Designing a minibinder for a Streptomyces pyridoxamine 5'-phosphate oxidase family protein

The target is a pyridoxamine 5'-phosphate oxidase family protein from Streptomyces, possibly just one domain of it.

Target sequence: MFQNDAFRALDRQECMRLLAKVPVGRVVYTRQALPAVLPVNFSLDADASVLLCTSPGSDLVRAIDGVVIAFEADEFDAASRSGWSVVVTGRATEVTDPAEHERLLQSGPSSWMPLRDAVFVRIESEMVTGRELRGTPGAR

Starting binder sequence: SMAKEVKEFFKGLSEKDQKHMLKAFESELHRVELRIEDLEDELENDDDLSDEEREDIEQIIAFLKVIKGEIEEIIKLMREVLEEQANQ

Computed backbone of the complex, before any changes:
Amino acid sequence: MFQNDAFRALDRQECMRLLAKVPVGRVVYTRQALPAVLPVNFSLDADASVLLCTSPGSDLVRAIDGVVIAFEADEFDAASRSGWSVVVTGRATEVTDPAEHERLLQSGPSSWMPLRDAVFVRIESEMVTGRELRGTPGAR
Amino acid sequence: SMAKEVKEFFKGLSEKDQKHMLKAFESELHRVELRIEDLEDELENDDDLSDEEREDIEQIIAFLKVIKGEIEEIIKLMREVLEEQANQ
Repeated sequence: MFQNDAFRALDRQECMRLLAKVPVGRVVYTRQALPAVLPVNFSLDADASVLLCTSPGSDLVRAIDGVVIAFEADEFDAASRSGWSVVVTGRATEVTDPAEHERLLQSGPSSWMPLRDAVFVRIESEMVTGRELRGTPGAR
Repeated sequence: SMAKEVKEFFKGLSEKDQKHMLKAFESELHRVELRIEDLEDELENDDDLSDEEREDIEQIIAFLKVIKGEIEEIIKLMREVLEEQANQ
């Protein structure tokens, strides 16, 4: 039919810029035939892949390693009447290379939590979709 | 277009990966539906909302309904691909 111009579809570059603004998103997957949603700390790596940080022994890694999954992040700011939602779809793989793991311990996802034995998962940004609610001109 | 990108990506996946992607988007649809229901319940049941707060919640709901529609379209596209594959 027609679309409201306030709810603009985003291209990949716009989606990646928005993802960089928040430190937490969520993995949406199926566990034992039920929907499961897990909030995770994340960051973007230089190749625009999504890096998740989670606990050792987490059932999450077992459920998603080697699997195509969805990752979602969003933000809404009532004061500026703006918001966005981005979904990254791609294959998730546990980071097992020791050099990469050490690098992520030092400079990975915005880790204000002290996870001594952190486990990292990389989601390739194979398909990225997003929508933005545009705010009032001049808002910050 | 989004529709072309979604179909091209989905067709390139193995059957097992197609099932996982479809389930992931069905789960996200459910999550968005629950967010909408929670906000609609707040509008109905919170007598202390100011007019400005009510308008803000209504705008969030309107945005989430657009997100819901986009997810529904993506799911529809994936199901169309699966039906085409089943008819070969």

All structures and binding effects here are computed rather than measured, and they may be mistaken.

Design 1. The complex formed by the target and the binder bearing His20Phe is likely much looser than with the baseline, which for now is the starting binder. His20, in the binder's second helix, rests against the target's Val67. With phenylalanine there, the binder cannot be placed on the target with confidence, so there are no new contacts to read. A greasy ring may look like a natural partner for valine, but the site perhaps cannot accommodate the extra bulk or the loss of polarity. The change is dropped.

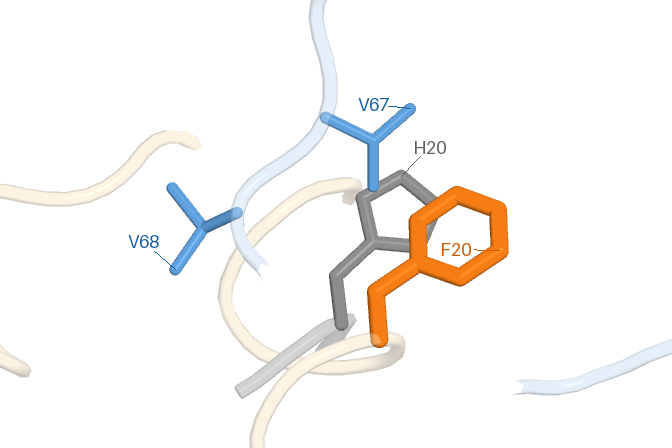
His20Phe near the target's Val67 and Val68, with the old side chain in gray, the new one in orange and target residues in blue. Here and below, any dashes link polar atoms that lie close in one sampled model; the text follows the consensus of the predictions, so the two can differ.

Design 2. Within the binder, the Val81Ile change increases its predicted affinity for the target. Position 81 lies in the third helix, and neither valine nor isoleucine makes a lasting contact with the target, so the interface does not explain the gain. One possibility is that the extra carbon improves packing within the binder itself. This design becomes the baseline.

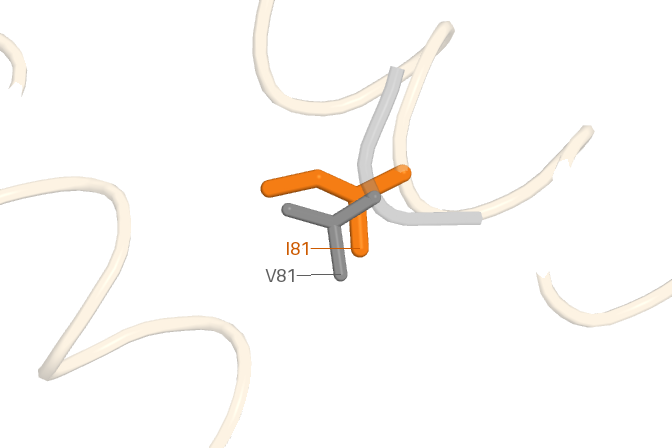
Val81Ile, with no target residue near enough to be drawn.

Design 3. The His20Asn change seems to do little to predicted binding. Asparagine lies against the target's Val67 just as histidine does. Taken with the phenylalanine result, this suggests that the position needs no ring and is content with a polar side chain of modest size. With no clear gain, the baseline keeps His20.

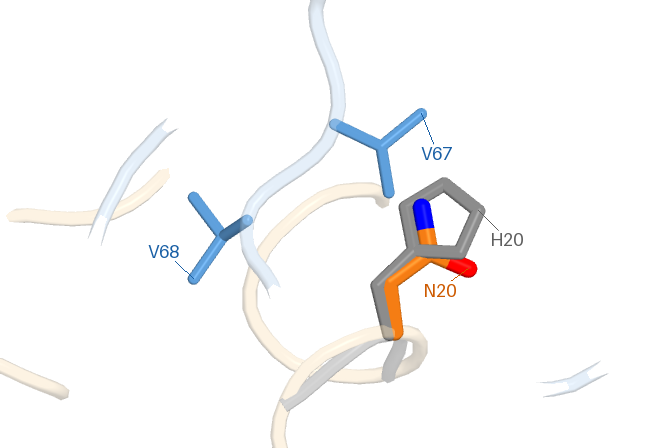
His20Asn beside the target's Val67 and Val68.

Design 4. For Glu73Phe, the predicted outcome is essentially no change in affinity. Neither side chain at this third-helix position holds a contact with the target. Nearby, the binder's Glu70 comes to lie against the target's Arg131, while the binder's Val66 loses touch with that same arginine. A large hydrophobic group apparently earns nothing when it has no surface to cover, and Glu73 stays.

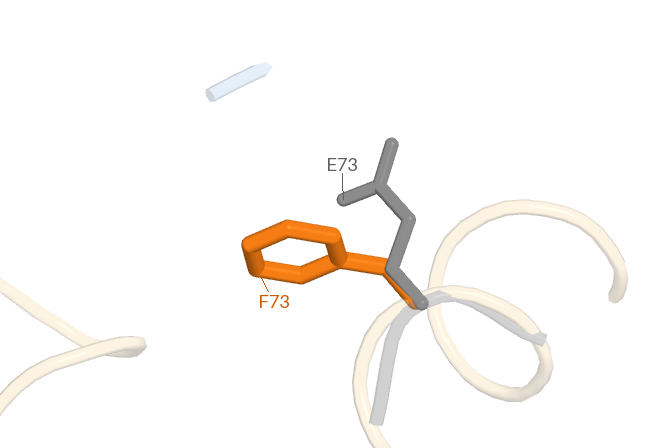
Glu73Phe, with no target residue close enough to show.

Design 5. With Arg35Ala, the binder's predicted affinity for the target falls sharply. Arg35, in the second helix, forms a salt bridge with the target's Asp74, whereas alanine is uncharged and too short to reach the target. The binder's Ser27 also loses its hydrogen bond to the backbone of the target's Tyr29. The salt bridge probably helps hold this helix in position, which would explain an effect two turns away. Arg35 is retained.

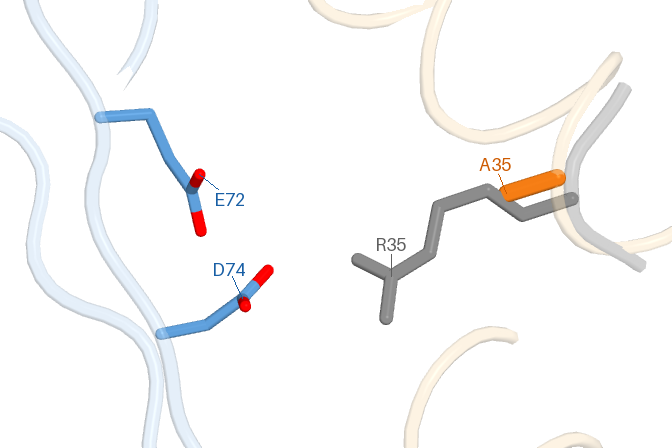
Arg35Ala near the target's Glu72 and Asp74.

Design 6. The binder bearing Phe25Tyr likely forms a tighter complex with the target than the baseline does. Phe25, in the second helix, sits against the target's Thr89 and Met127. Tyrosine gives up the methionine contact but stays against Thr89 and adds a hydrogen bond to it. Threonine offers both a methyl group and a hydroxyl, so a ring with its own hydroxyl plausibly suits it better than a purely nonpolar one. The baseline now carries Val81Ile/Phe25Tyr.

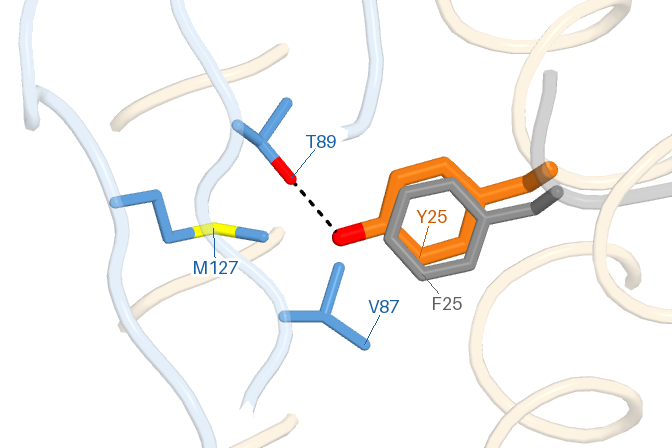
Phe25Tyr with the target's Val87, Thr89 and Met127.

Design 7. Within the binder, the Glu28Asp change does not appreciably alter its expected affinity for the target. Glu28, in the second helix, touches the target's Val28 and Glu72, bringing two negative charges close together. The shorter aspartate keeps the valine contact and withdraws from Glu72. Elsewhere, the binder's Arg31 gains a salt bridge with the target's Asp74 and the binder's Ile60 meets the target's Phe76, while the binder's Ala62 leaves the target's Phe7. Relief of the repulsion may be offset by lost packing, or the repulsion may cost little to begin with. Glu28 stays.

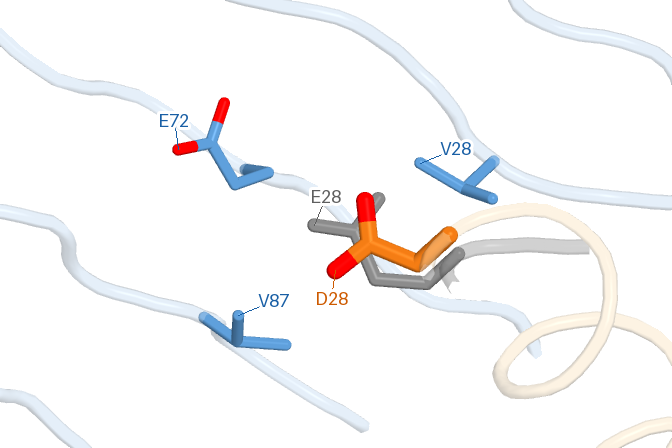
Glu28Asp among the target's Val28, Glu72 and Val87.

Design 8. The Phe9Ile change seems to hurt predicted binding badly. From the first helix, Phe9 spreads across the target's Val68, Glu126 and Met127, but isoleucine reaches only Met127. The binder's Ala24 and Tyr25 pick up contacts, yet in the third helix Asp56 loses its salt bridge with the target's Arg81, and Gln59 and Ala62 part from the target's Leu133 and Phe7, respectively. Hydrophobic character alone is evidently not enough: the broad, flat ring seems to be what spans this patch. The change is discarded.

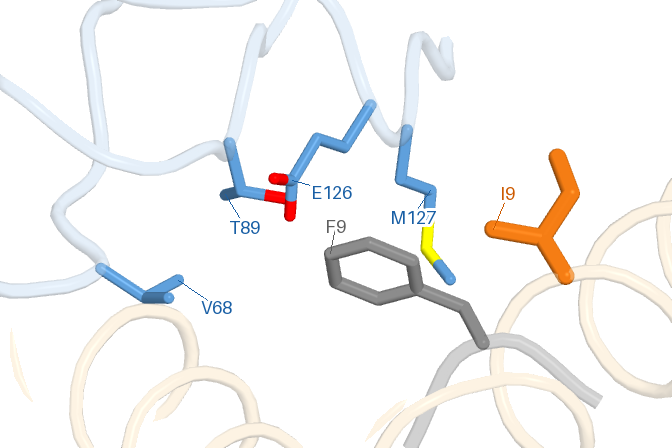
Phe9Ile facing the target's Val68, Thr89, Glu126 and Met127.

Design 9. For Asp17Ala, the prediction is a large loss of affinity. Asp17, early in the second helix, lies against the target's Val68 and forms a salt bridge with the target's Arg91. Once it is trimmed to alanine, no reliable bound arrangement emerges. Alanine is usually comfortable in a helix, so the missing carboxylate is the more likely cause, and the charge pair may serve as an anchor. The baseline keeps Asp17.

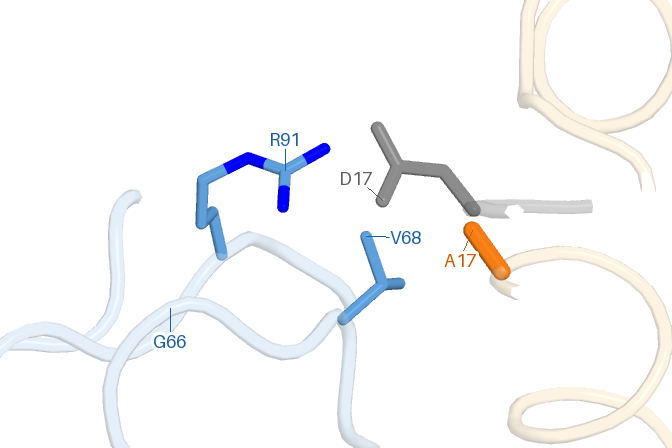
Asp17Ala near the target's Gly66, Val68 and Arg91.

Design 10. When the binder is modified through Ala86Glu, its predicted affinity holds steady. Position 86 is near the end of the third helix, and neither residue engages the target. The binder's Ala62 slips off the target's Phe7, with no evident cost. An added charge this far from the interface presumably just faces water, and the change is not adopted.

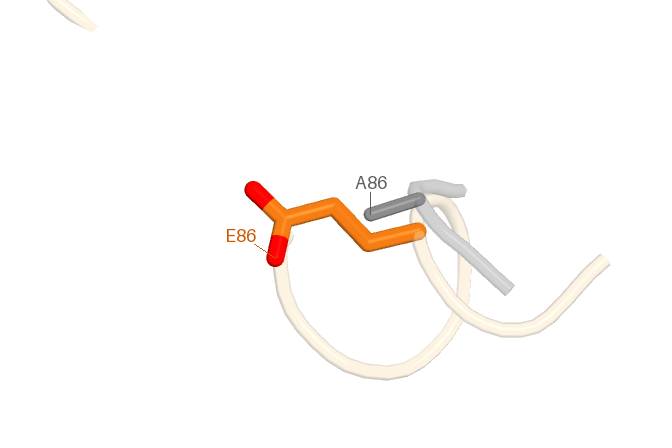
Ala86Glu, with no target residue within drawing range.

Design 11. The complex formed with the binder bearing Glu70Phe is likely far looser than with the baseline. Glu70, in the third helix, makes a salt bridge with the target's Arg131. Phenylalanine lies against Arg131 and the target's Thr129 but cannot supply the opposite charge. Other contacts are reshuffled: the binder's Arg31 pairs with the target's Asp74, while the binder's Asp56 trades its salt bridge with the target's Arg81 for contact with Ala78, and Gln59 moves from the target's Leu133 to Phe76. The added packing appears to be a poor substitute for the charge pair, so the change is dropped.

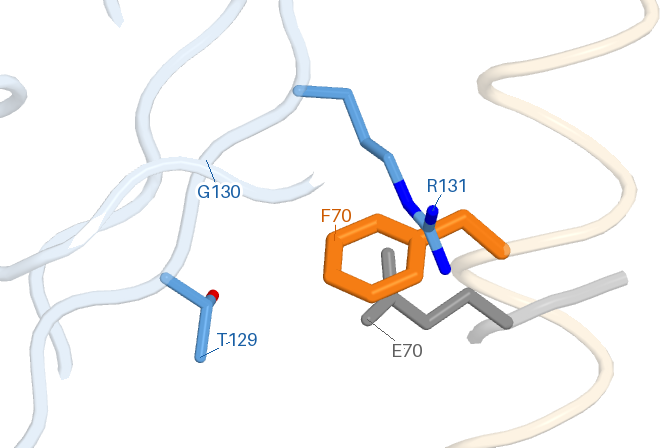
Glu70Phe beside the target's Thr129, Gly130 and Arg131.

Design 12. Within the binder, the Asp17Arg change greatly decreases its predicted affinity for the target. In place of the aspartate that pairs with the target's Arg91 and touches Val68, there is now a long, positive side chain, and the binder finds no trustworthy placement. Repulsion between the two arginines could contribute. However, alanine also fares badly here, so losing the negative charge may be reason enough. Asp17 stays.

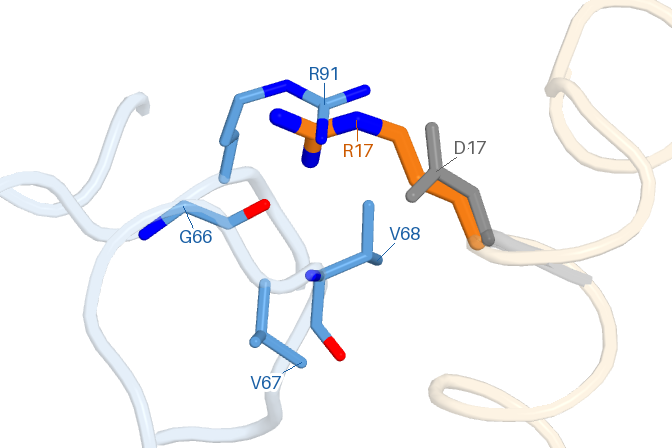
Asp17Arg, with the variant laid onto the earlier design's pose, near the target's Gly66, Val67, Val68 and Arg91.

Design 13. The Phe9Arg change seems to do great harm to predicted binding. The ring that covers the target's Val68, Glu126 and Met127 is gone, and the modelled complex is too uncertain for its contacts to be read. Arginine could in principle pair with Glu126, but a flexible, charged side chain is a poor cover for valine and methionine. As with isoleucine, the simplest inference is that this patch depends on the shape and nonpolar face of the ring. Phe9 is kept.

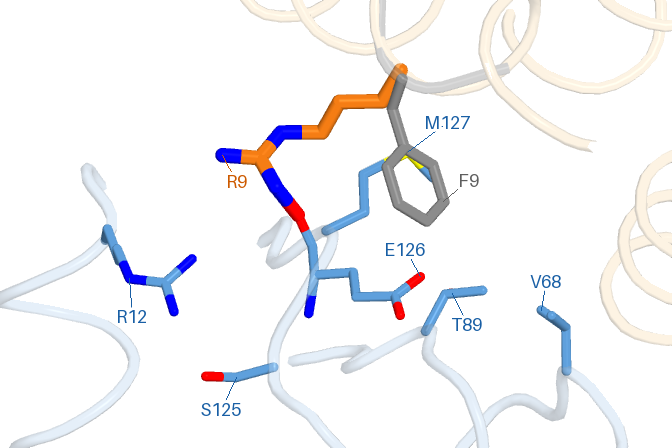
Phe9Arg with target residues including Val68, Thr89, Glu126 and Met127.

Design 14. For Leu13Met, the computed outcome is a large drop in affinity. Leu13, in the loop between the first two helices, only grazes the target's Val68, and methionine makes no lasting target contact. The binder's Met2 gains a contact with the target's Thr129, while Ala62 loses the one with the target's Phe7. These small shifts do not explain so large an effect. Leucine may help brace the loop between the binder's Phe9 and Asp17, but that is conjecture. The change is rejected.

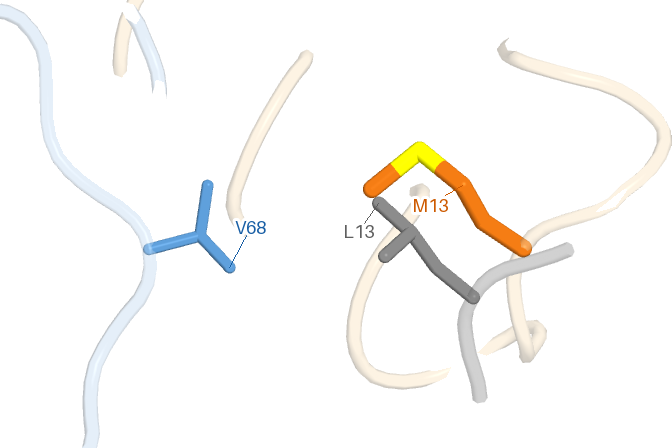
Leu13Met next to the target's Val68.

Design 15. With Glu70Asp in the binder, its predicted affinity for the target rises. Aspartate keeps the salt bridge that glutamate makes with the target's Arg131, so the contacts alone do not account for the gain. Being one carbon shorter, it may hold the charge at a better distance or give up less freedom on binding. Together with the phenylalanine result, this points to a compact acid as the better partner for Arg131. The baseline becomes Val81Ile/Phe25Tyr/Glu70Asp.

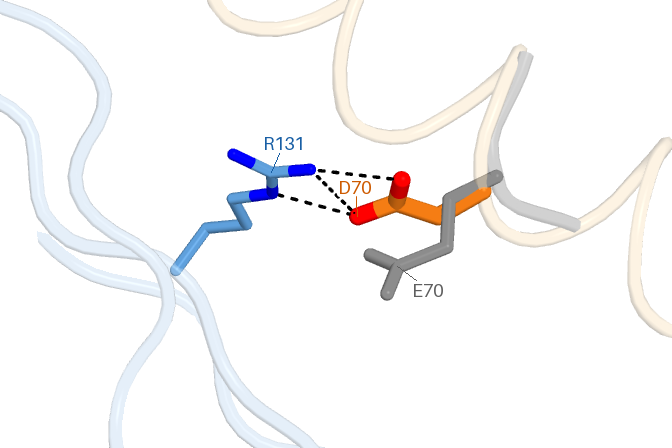
Glu70Asp with the target's Arg131.

Design 16. The complex formed with the binder bearing Glu5Lys is likely about as tight as with the baseline. Glu5, in the first helix, rests on the target's Met127, while lysine only brushes Met127 and the neighbouring Val128. Neither forms a salt bridge with the target, which may be why reversing the charge matters so little. Glu5 remains.

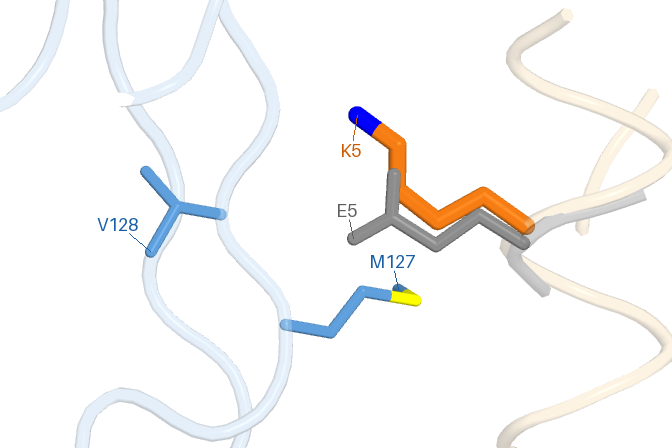
Glu5Lys near the target's Met127 and Val128.

Design 17. Within the binder, the Asp17Tyr change strongly decreases its expected affinity for the target. Tyrosine still touches the target's Val68, lies against Arg91 and Glu126, and donates or shares a hydrogen bond with Glu126, but aspartate's salt bridge with Arg91 is gone. The neighbours shift too: the binder's His20 moves from the target's Val67 to Val68, and Tyr25 loses its hydrogen bond to the target's Thr89. Alanine, arginine and tyrosine all lack the negative charge, and the new contacts here apparently cannot replace it. The change is dropped.

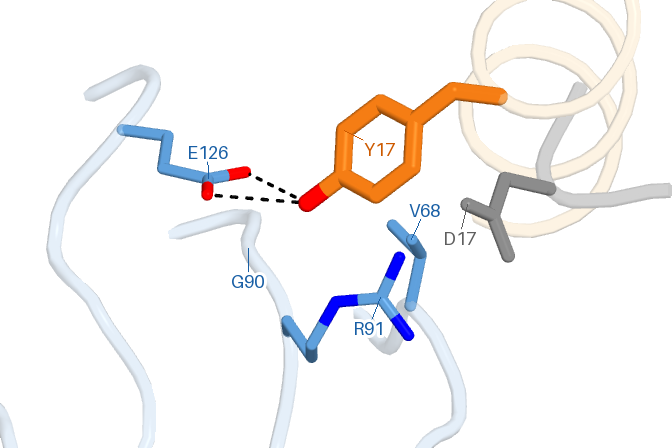
Asp17Tyr among the target's Val68, Gly90, Arg91 and Glu126.

Design 18. The Ala62Glu change seems to make little difference to predicted binding. Ala62, in the third helix, touches the target's Phe7, and glutamate does likewise, presumably through the carbon portion of its side chain. The binder's Phe63 and Asp70 add packing against the target's Gly83 and Arg131, respectively, without clear benefit. This looks like a tolerant position at the rim of the interface, and Ala62 stays.

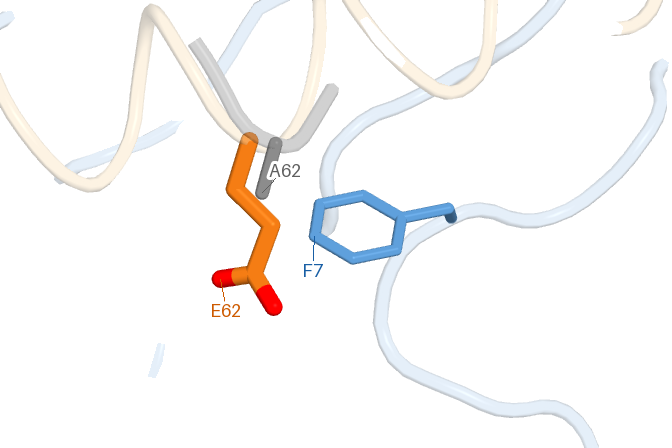
Ala62Glu against the target's Phe7.

The best binder overall is design 15, carrying Val81Ile/Phe25Tyr/Glu70Asp. It is predicted to bind far better than the starting binder, and its interface is modelled with confidence.

Final binder sequence: SMAKEVKEFFKGLSEKDQKHMLKAYESELHRVELRIEDLEDELENDDDLSDEEREDIEQIIAFLKVIKGDIEEIIKLMREILEEQANQ

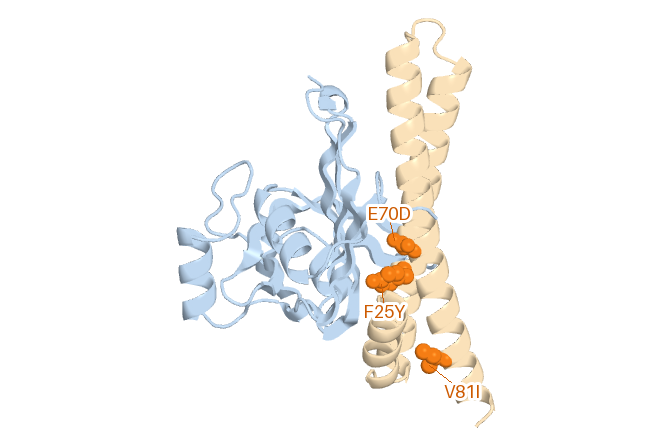
The whole final complex, with the target in pale blue, the binder in pale orange and the side chains that differ from the start as orange spheres.

For this target, the predictions favor a binder with three well-placed charges: aspartate at 17 for the target's Arg91, arginine at 35 for its Asp74, and an acid at 70, preferably aspartate, for its Arg131. They also favor two rings, phenylalanine at 9 over the target's Glu126 and Met127, and tyrosine at 25 to both pack against and hydrogen-bond with its Thr89. Binder position 20 does best with a modest polar residue, histidine or asparagine. Leucine at 13 and isoleucine at 81 are preferred, though target contacts do not explain why.

The final model also places the binder's Met21 on the target's Val68, Thr89 and Met127, and the binder's Phe63 in a patch that includes the target's Phe7, Phe76, Trp84 and Leu133. The binder's Arg31 pairs with the target's Glu72, and its Glu55 and Asp56 with the target's Arg81. These positions are never varied, so their importance is untested.

The predictions argue against trading the salt bridges at 17 or 70 for aromatic bulk, removing the charge at 17 or 35, replacing the ring at 9, or putting phenylalanine at 20 or methionine at 13. Binder positions 5, 28, 62, 73 and 86 tolerate the changes tried but gain nothing from them.